Student: A loop glutamate, flanked by a glycine, faces two binder helices at this site on large ribosomal subunit protein uL24 from Ruthia magnifica subsp. Calyptogena magnifica.

The target is: MKKIKLNDEVIIITGKNKDSTGAVIKVLDSKVLVEGLNLAKKHVRSNPNAGVTGGITEIEVPLAVSNVAIYNSATKKADRVGIRTNKDGIKERFFKSNNEVIV

The starting 74-residue minibinder is: SREEIRRIIELLAELAREGSRELHQDIARELRRRYGGNPEIREAIHEMFRVPAREEHSPEGERIAERLRALIEQ

The two are predicted to dock like this:
């Protein structure tokens, strides 16, 4: 079971984006894309058939998972992911700092 | 409500052009907290981040953010 998943709220713990938060929008093997963070400009060709107007847009460049941590909004701090089995026998992730389930 | 969601999406399109990246991130975090699982709002937030942000603070962006926050808090 991966500790960081799609749609998790994460916080950057090192580098120029340190302390910024965002939602994970893509998970790769050792990297993640975090919405609105680590952006680069991209020239996009027009494609009227696909509804793409073209021009300059911004896209997320992958970040190493070692540079992000799960963000606990209740404590407003970076946290660690624990794995446990719930009463139905299904593995679930939880915030180690306050034992709340990560949904 | 449906009308409230529609207004949020309209304001996000305006904020995309008028806000700084910091302001985009603040508003997106507040919206995810309030409307988390709503797919229309998630898509609108994603589209906001496709637009290059203003480099500097904008009074127009701050006014739009104030309107969004008012909707989030009601």
């Amino acid at each position: 079971m991966k500790k960081i998943k799609l749609n998790d709220e994460v916080i950057i713990i090192t580098g120029k984006n340190k302390d910024s938060t965002g939602a994970v929008i893509k998970v790769l093997d050792s990297k993640v894309l975090v919405e609105g963070l680590n952006l680069a400009k991209k020239h996009v060709r027009s494609n009227p058939n696909a509804g793409v107007t073209g021009g300059i847009t911004e896209i997320e460049v992958p970040l190493a998972v070692s540079n992000v941590a799960i963000y606990n909004s209740a404590t407003k701090k970076a946290d660690r992911v624990g794995i446990r089995t719930n009463k139905d026998g299904i593995k679930e992730r939880f915030f180690k700092s306050n034992n709340e389930v990560i949904v | 409500s449906r009308e409230e969601i529609r207004r949020i999406i309209e304001l996000l399109a305006e904020l995309a052009r008028e806000g700084s990246r910091e302001l985009h991130q603040d508003i997106a975090r507040e919206l995810r907290r309030r409307y988390g699982g709503n797919p229309e709002i998630r898509e609108a937030i994603h589209e906001m981040f496709r637009v290059p942000a203003r480099e500097e603070h904008s009074p127009e962006g701050e006014r739009i953010a104030e309107r969004l926050r008012a909707l989030i808090e009601q």

How do they meet?

Tutor: That glutamate is target E35. On binder helix 2, R32 forms salt bridges with it and target E9, while R21 pairs with target E58. On helix 3, F49 rests against target E35 and G36. All structures here, and all verdicts on whether binding improves, weakens or holds, are computed rather than measured.

Student: What does Q25->N do in the binder?

Tutor: This mutant is superior by the score and becomes the best design so far. On helix 2, Q25 hydrogen-bonds to the backbone of target G36, whereas the shorter asparagine only grazes target T21, E35, G36 and L37. Those contacts don't explain the gain.

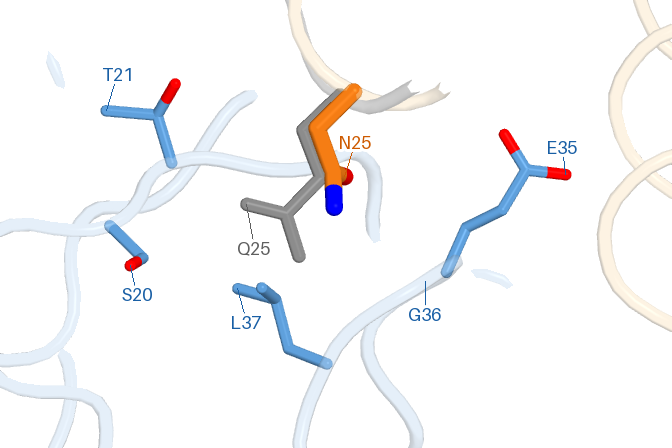
Q25->N, with the old side chain gray, the new one orange, and target S20, T21, E35, G36 and L37 blue. The close-ups each come from a single predicted structure, whose polar contacts are dashed; the discussion ignores those that don't recur across predictions.

Student: Keeping N25, what about H46->R on helix 3?

Tutor: By the score it is far inferior, so H46 stays. The histidine's backbone hydrogen-bonds to target E35, but with arginine the binder cannot be placed reliably. A positive charge might seem suited to this acidic surface, yet perhaps the longer side chain doesn't fit.

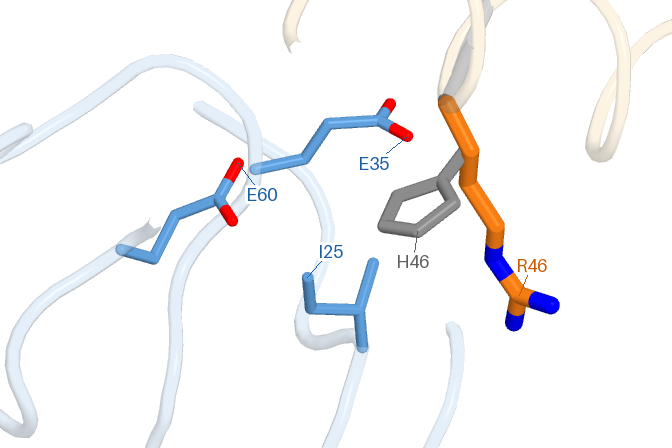
H46->R laid onto the earlier design's pose, with target I25, E35 and E60.

Student: And H46->R together with A53->G?

Tutor: The pair is also far inferior and is dropped. Binder A53, in a loop, has no lasting target contact, and the mutant's position is uncertain. Since R46 already fares badly alone, glycine's effect is unknown.

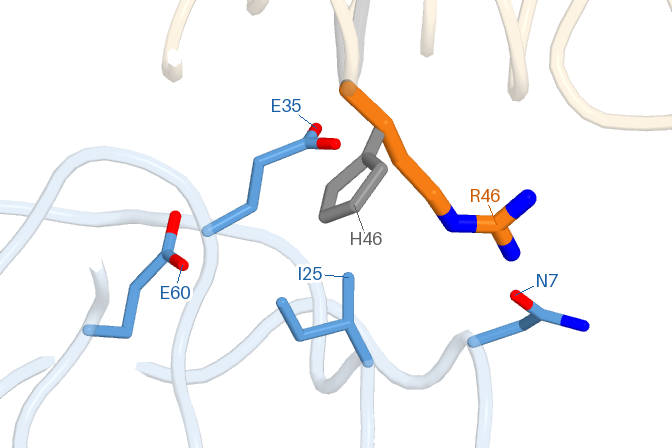
H46->R in the double mutant, overlaid on the earlier pose near target N7, I25, E35 and E60.

Student: How does A53->K fare alone?

Tutor: It comes out far inferior to the best design so far. A small residue with no steady contact becomes long and charged, and no trustworthy complex emerges. The contacts offer no reason why.

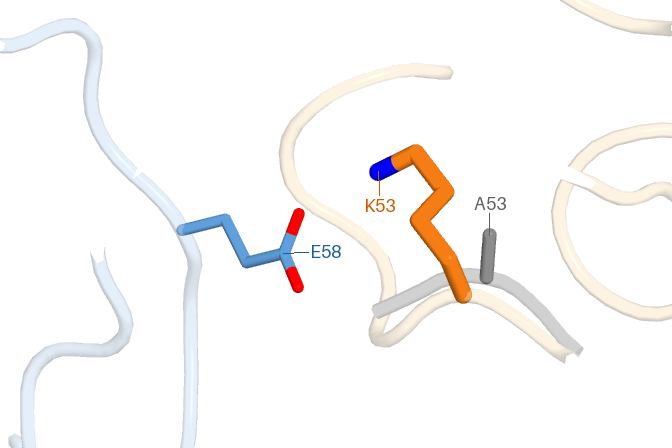
A53->K overlaid on the earlier pose, with target E58.

Student: What happens with R32->Q?

Tutor: The score rates it far inferior. Besides bridging target E9 and E35, the arginine lies against target G22 and A23. Neutral glutamine cannot form salt bridges, which may be why the mutant has no dependable placement.

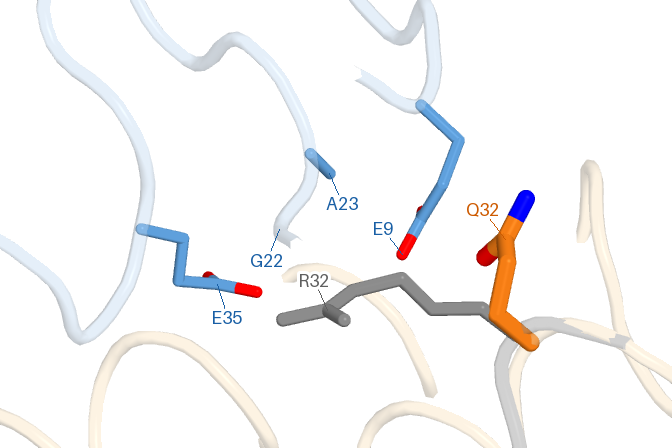
R32->Q on the earlier pose, with target E9, G22, A23 and E35.

Student: And H24->Q, on helix 2?

Tutor: That mutant is far superior by the score, so Q24 joins N25. Neither histidine nor glutamine touches the target consistently, leaving the gain unexplained by contacts. An effect on the helix itself is possible, since glutamine generally suits helices better.

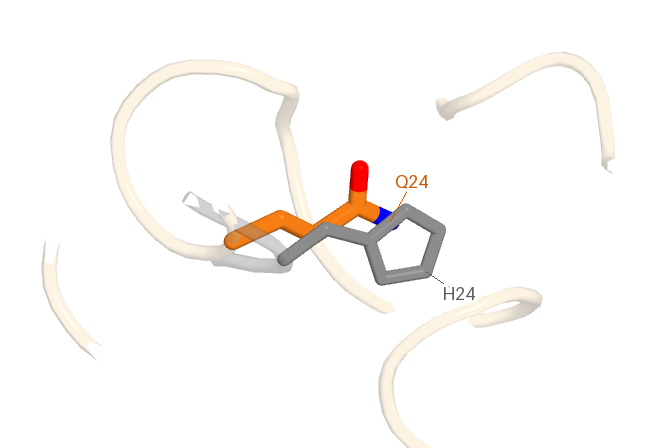
H24->Q, with no target residue close enough to draw.

Student: What comes of I45->M on helix 3?

Tutor: It is inferior by the score, and I45 stays. Both side chains merely brush target E35. Binder N25 gains a hydrogen bond to the backbone of target G36, so an extra bond doesn't guarantee improvement. Isoleucine may fit better within the binder.

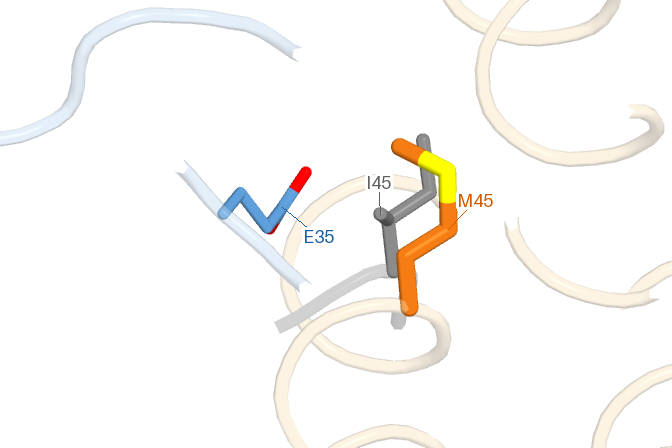
I45->M beside target E35.

Student: Suppose the change is R21->D?

Tutor: The result is far inferior. Arginine leans on target L39 and pairs with target E58, while the aspartate mutant has no clear docking position. Its short, negative side chain would probably lose the packing and repel E58.

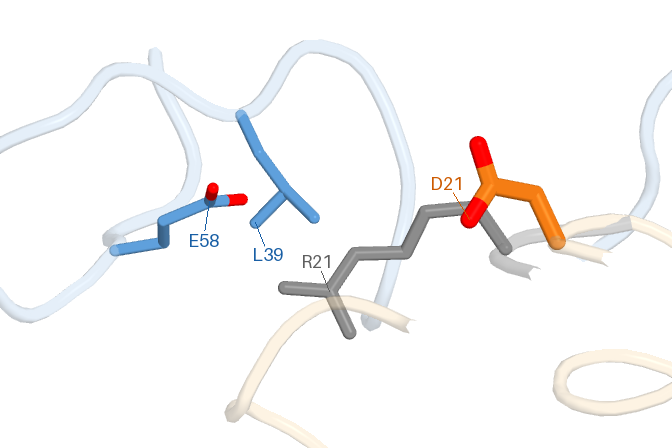
R21->D on the earlier pose, with target L39 and E58.

Student: How about R32->Y?

Tutor: By the score, tyrosine is far inferior to arginine. The complex becomes uncertain, as with glutamine. Neither neutral replacement can pair with target E9 and E35 as arginine does, suggesting that this position needs positive charge as well as reach.

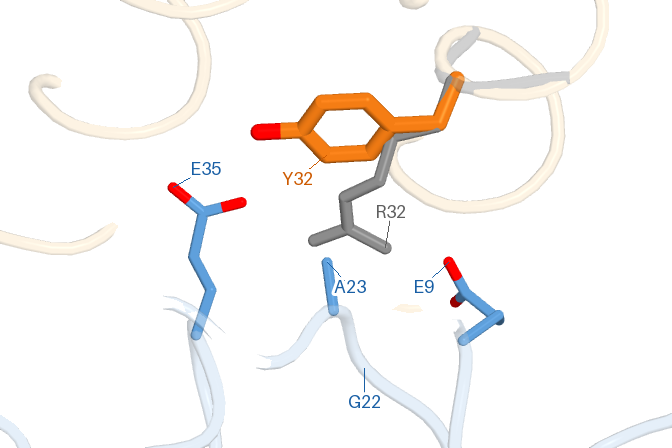
R32->Y on the earlier pose, with target E9, G22, A23 and E35.

Student: What does R33->P do next door?

Tutor: It gives a far inferior mutant. Arginine rests against target S73, and proline keeps no steady contact. Binder R29 gains a hydrogen bond to the backbone of target T21, but target E58 loses its backbone-to-backbone bond with binder R50 and its packing with binder P52. Proline probably distorts helix 2, shifting distant contacts.

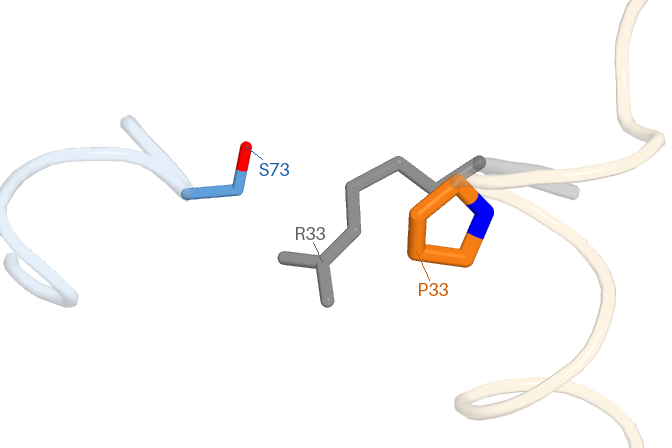
R33->P beside target S73.

Student: And R33->Q combined with H57->E?

Tutor: Together they are superior by the score, and both enter the best design so far. Q33 hydrogen-bonds to target S73, where arginine only packs, and binder N25 gains hydrogen bonds to the backbones of target T21 and G36. Binder loop position 57 has no stable contact either way. An amide suits a serine hydroxyl, but neither change is tested alone, so neither gets the credit.

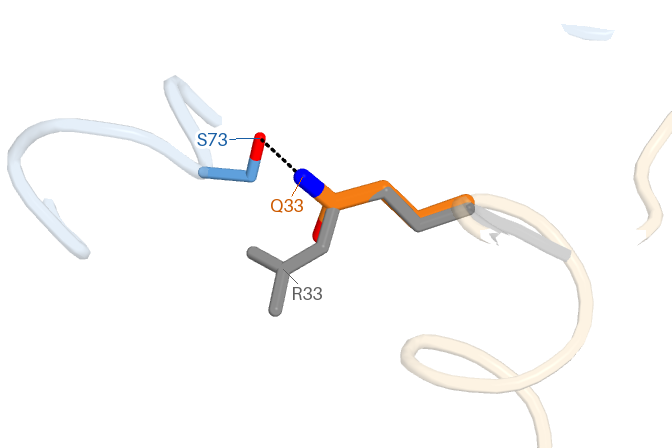
R33->Q beside target S73.

Student: From there, what about R42->N on helix 3?

Tutor: The score marks it inferior, so R42 stays. Both residues only skim target E35, but binder N25 loses its bond to the backbone of target T21. That loss, or removing positive charge near an acidic patch, may account for the decline.

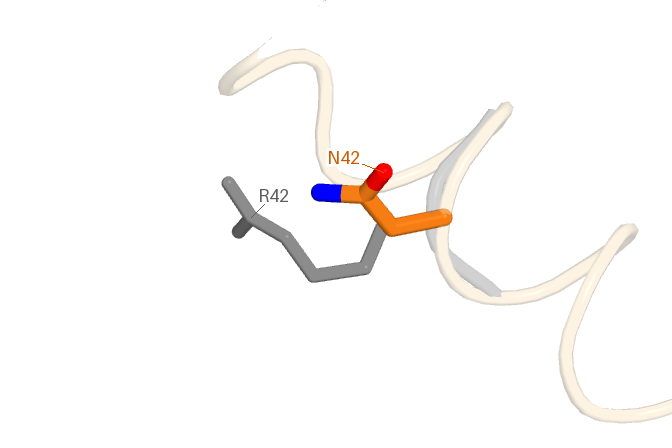
R42->N, with no target residue near enough to show.

Student: How do R21->Y and F49->S fare together?

Tutor: They are far inferior by the score. The changes remove the arginine that engages target L39 and E58 and the ring that covers target E35 and G36, and the binder's placement becomes unreliable. Either loss, or both, could be responsible.

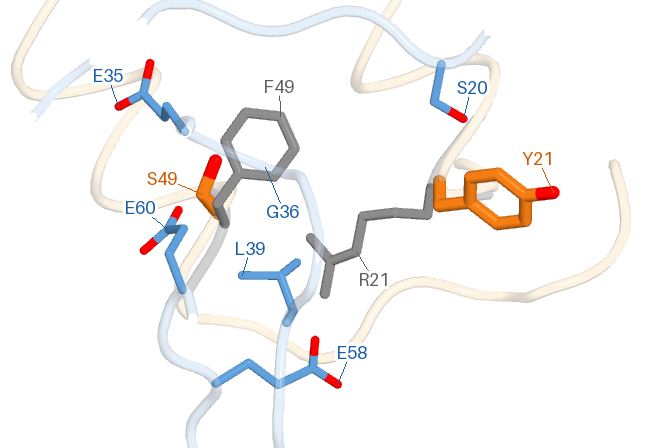
R21->Y and F49->S on the earlier pose, with target S20, E35, G36, L39, E58 and E60.

Student: What is the verdict on I45->E?

Tutor: Far inferior by the score. Isoleucine only grazes target E35, and the mutant yields no credible complex. Glutamate may repel E35 or disturb the binder's own packing, which would fit a heavier penalty than hydrophobic methionine incurs.

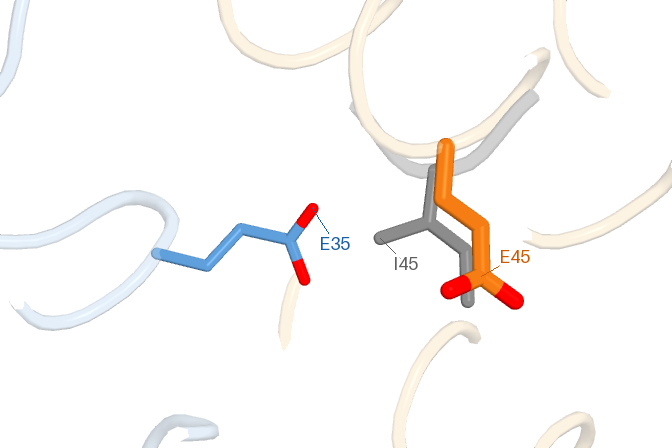
I45->E beside target E35.

Student: And F49->I?

Tutor: This mutant is far inferior to the best design so far. Phenylalanine lies over target E35 and G36, whereas isoleucine leaves the docking unresolved. Glycine has no side chain, so its exposed backbone may suit a flat ring better than a branched group.

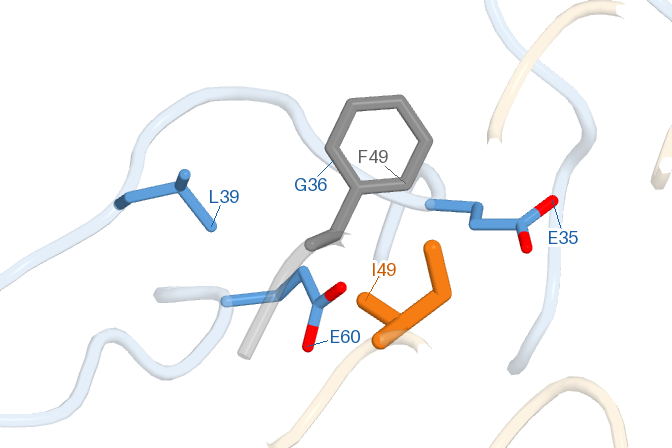
F49->I on the earlier pose, with target E35, G36, L39 and E60.

Student: What about N25->H with F49->H?

Tutor: The double mutant scores as far inferior. It replaces both the amide bonded to the backbones of target T21 and G36 and the phenyl ring against target E35 and G36, and its own contacts are uncertain. Histidine is bulkier than asparagine and more polar than phenylalanine, but the effects cannot be separated.

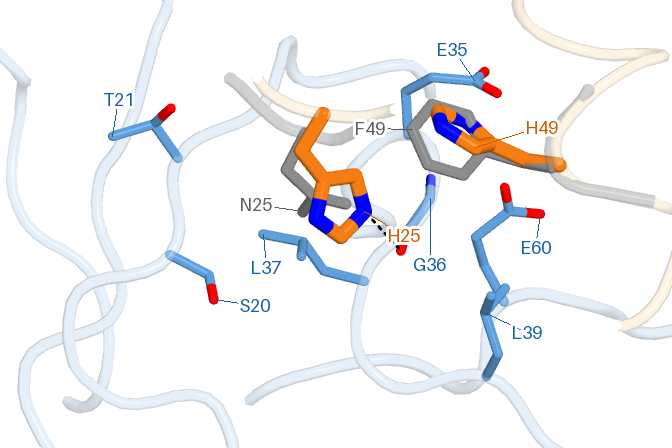
N25->H and F49->H on the earlier pose, with target S20, T21, E35, G36, L37, L39 and E60.

Student: How does F49->L do?

Tutor: Leucine, too, is far inferior by the score. No reliable arrangement replaces the ring's packing against target E35 and G36. With isoleucine faring similarly, hydrophobicity alone appears insufficient here.

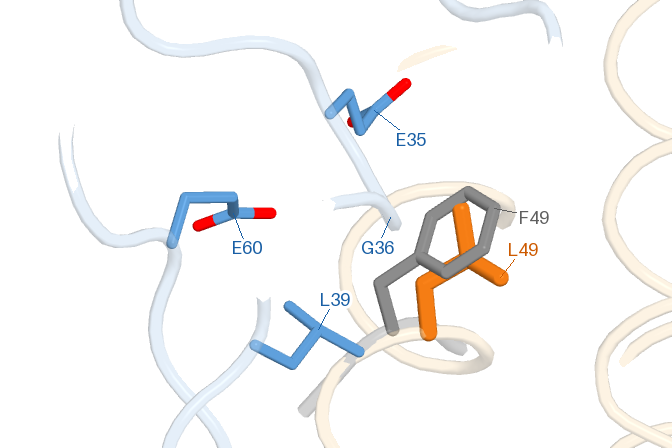
F49->L on the earlier pose, with target E35, G36, L39 and E60.

Student: Which design is best overall?

Tutor: The one carrying H24->Q, Q25->N, R33->Q and H57->E. It is far superior to the start by the score, and its interface is predicted with confidence.

Its sequence is: SREEIRRIIELLAELAREGSRELQNDIARELRQRYGGNPEIREAIHEMFRVPAREEESPEGERIAERLRALIEQ

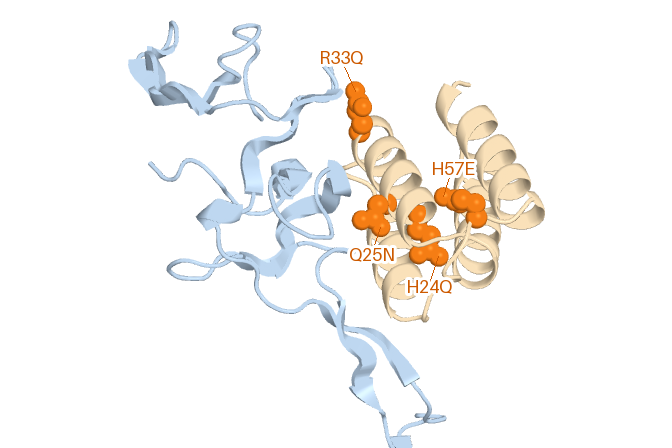
The whole final complex, with the target pale blue, the binder pale orange and side chains that differ from the start as orange spheres.

Student: So what does this target want from a binder?

Tutor: The predictions favor arginines facing its glutamates: binder R32 with target E9 and E35, and binder R21 with target E58 and neighboring L39. They favor phenylalanine at binder position 49, over target E35 and G36. Amides also do well: N25 bonding to the backbone of target T21 and G36, Q24 without steady contact, and Q33, tested only alongside E57, bonding to target S73.

Other modelled contacts go untested by any change. Binder R29 meets target E9, T21 and Y71, binder R50 hydrogen-bonds to target T57 and E58 and pairs with E60, and binder P52 rests on target E58.

For predicted binding, avoid acidic residues at binder positions 21 and 45, neutral replacements for R32, aliphatic substitutes for F49 and proline within helix 2. The predictions also favor keeping R42, I45, H46 and A53, where changes prove costly despite little direct contact with the target.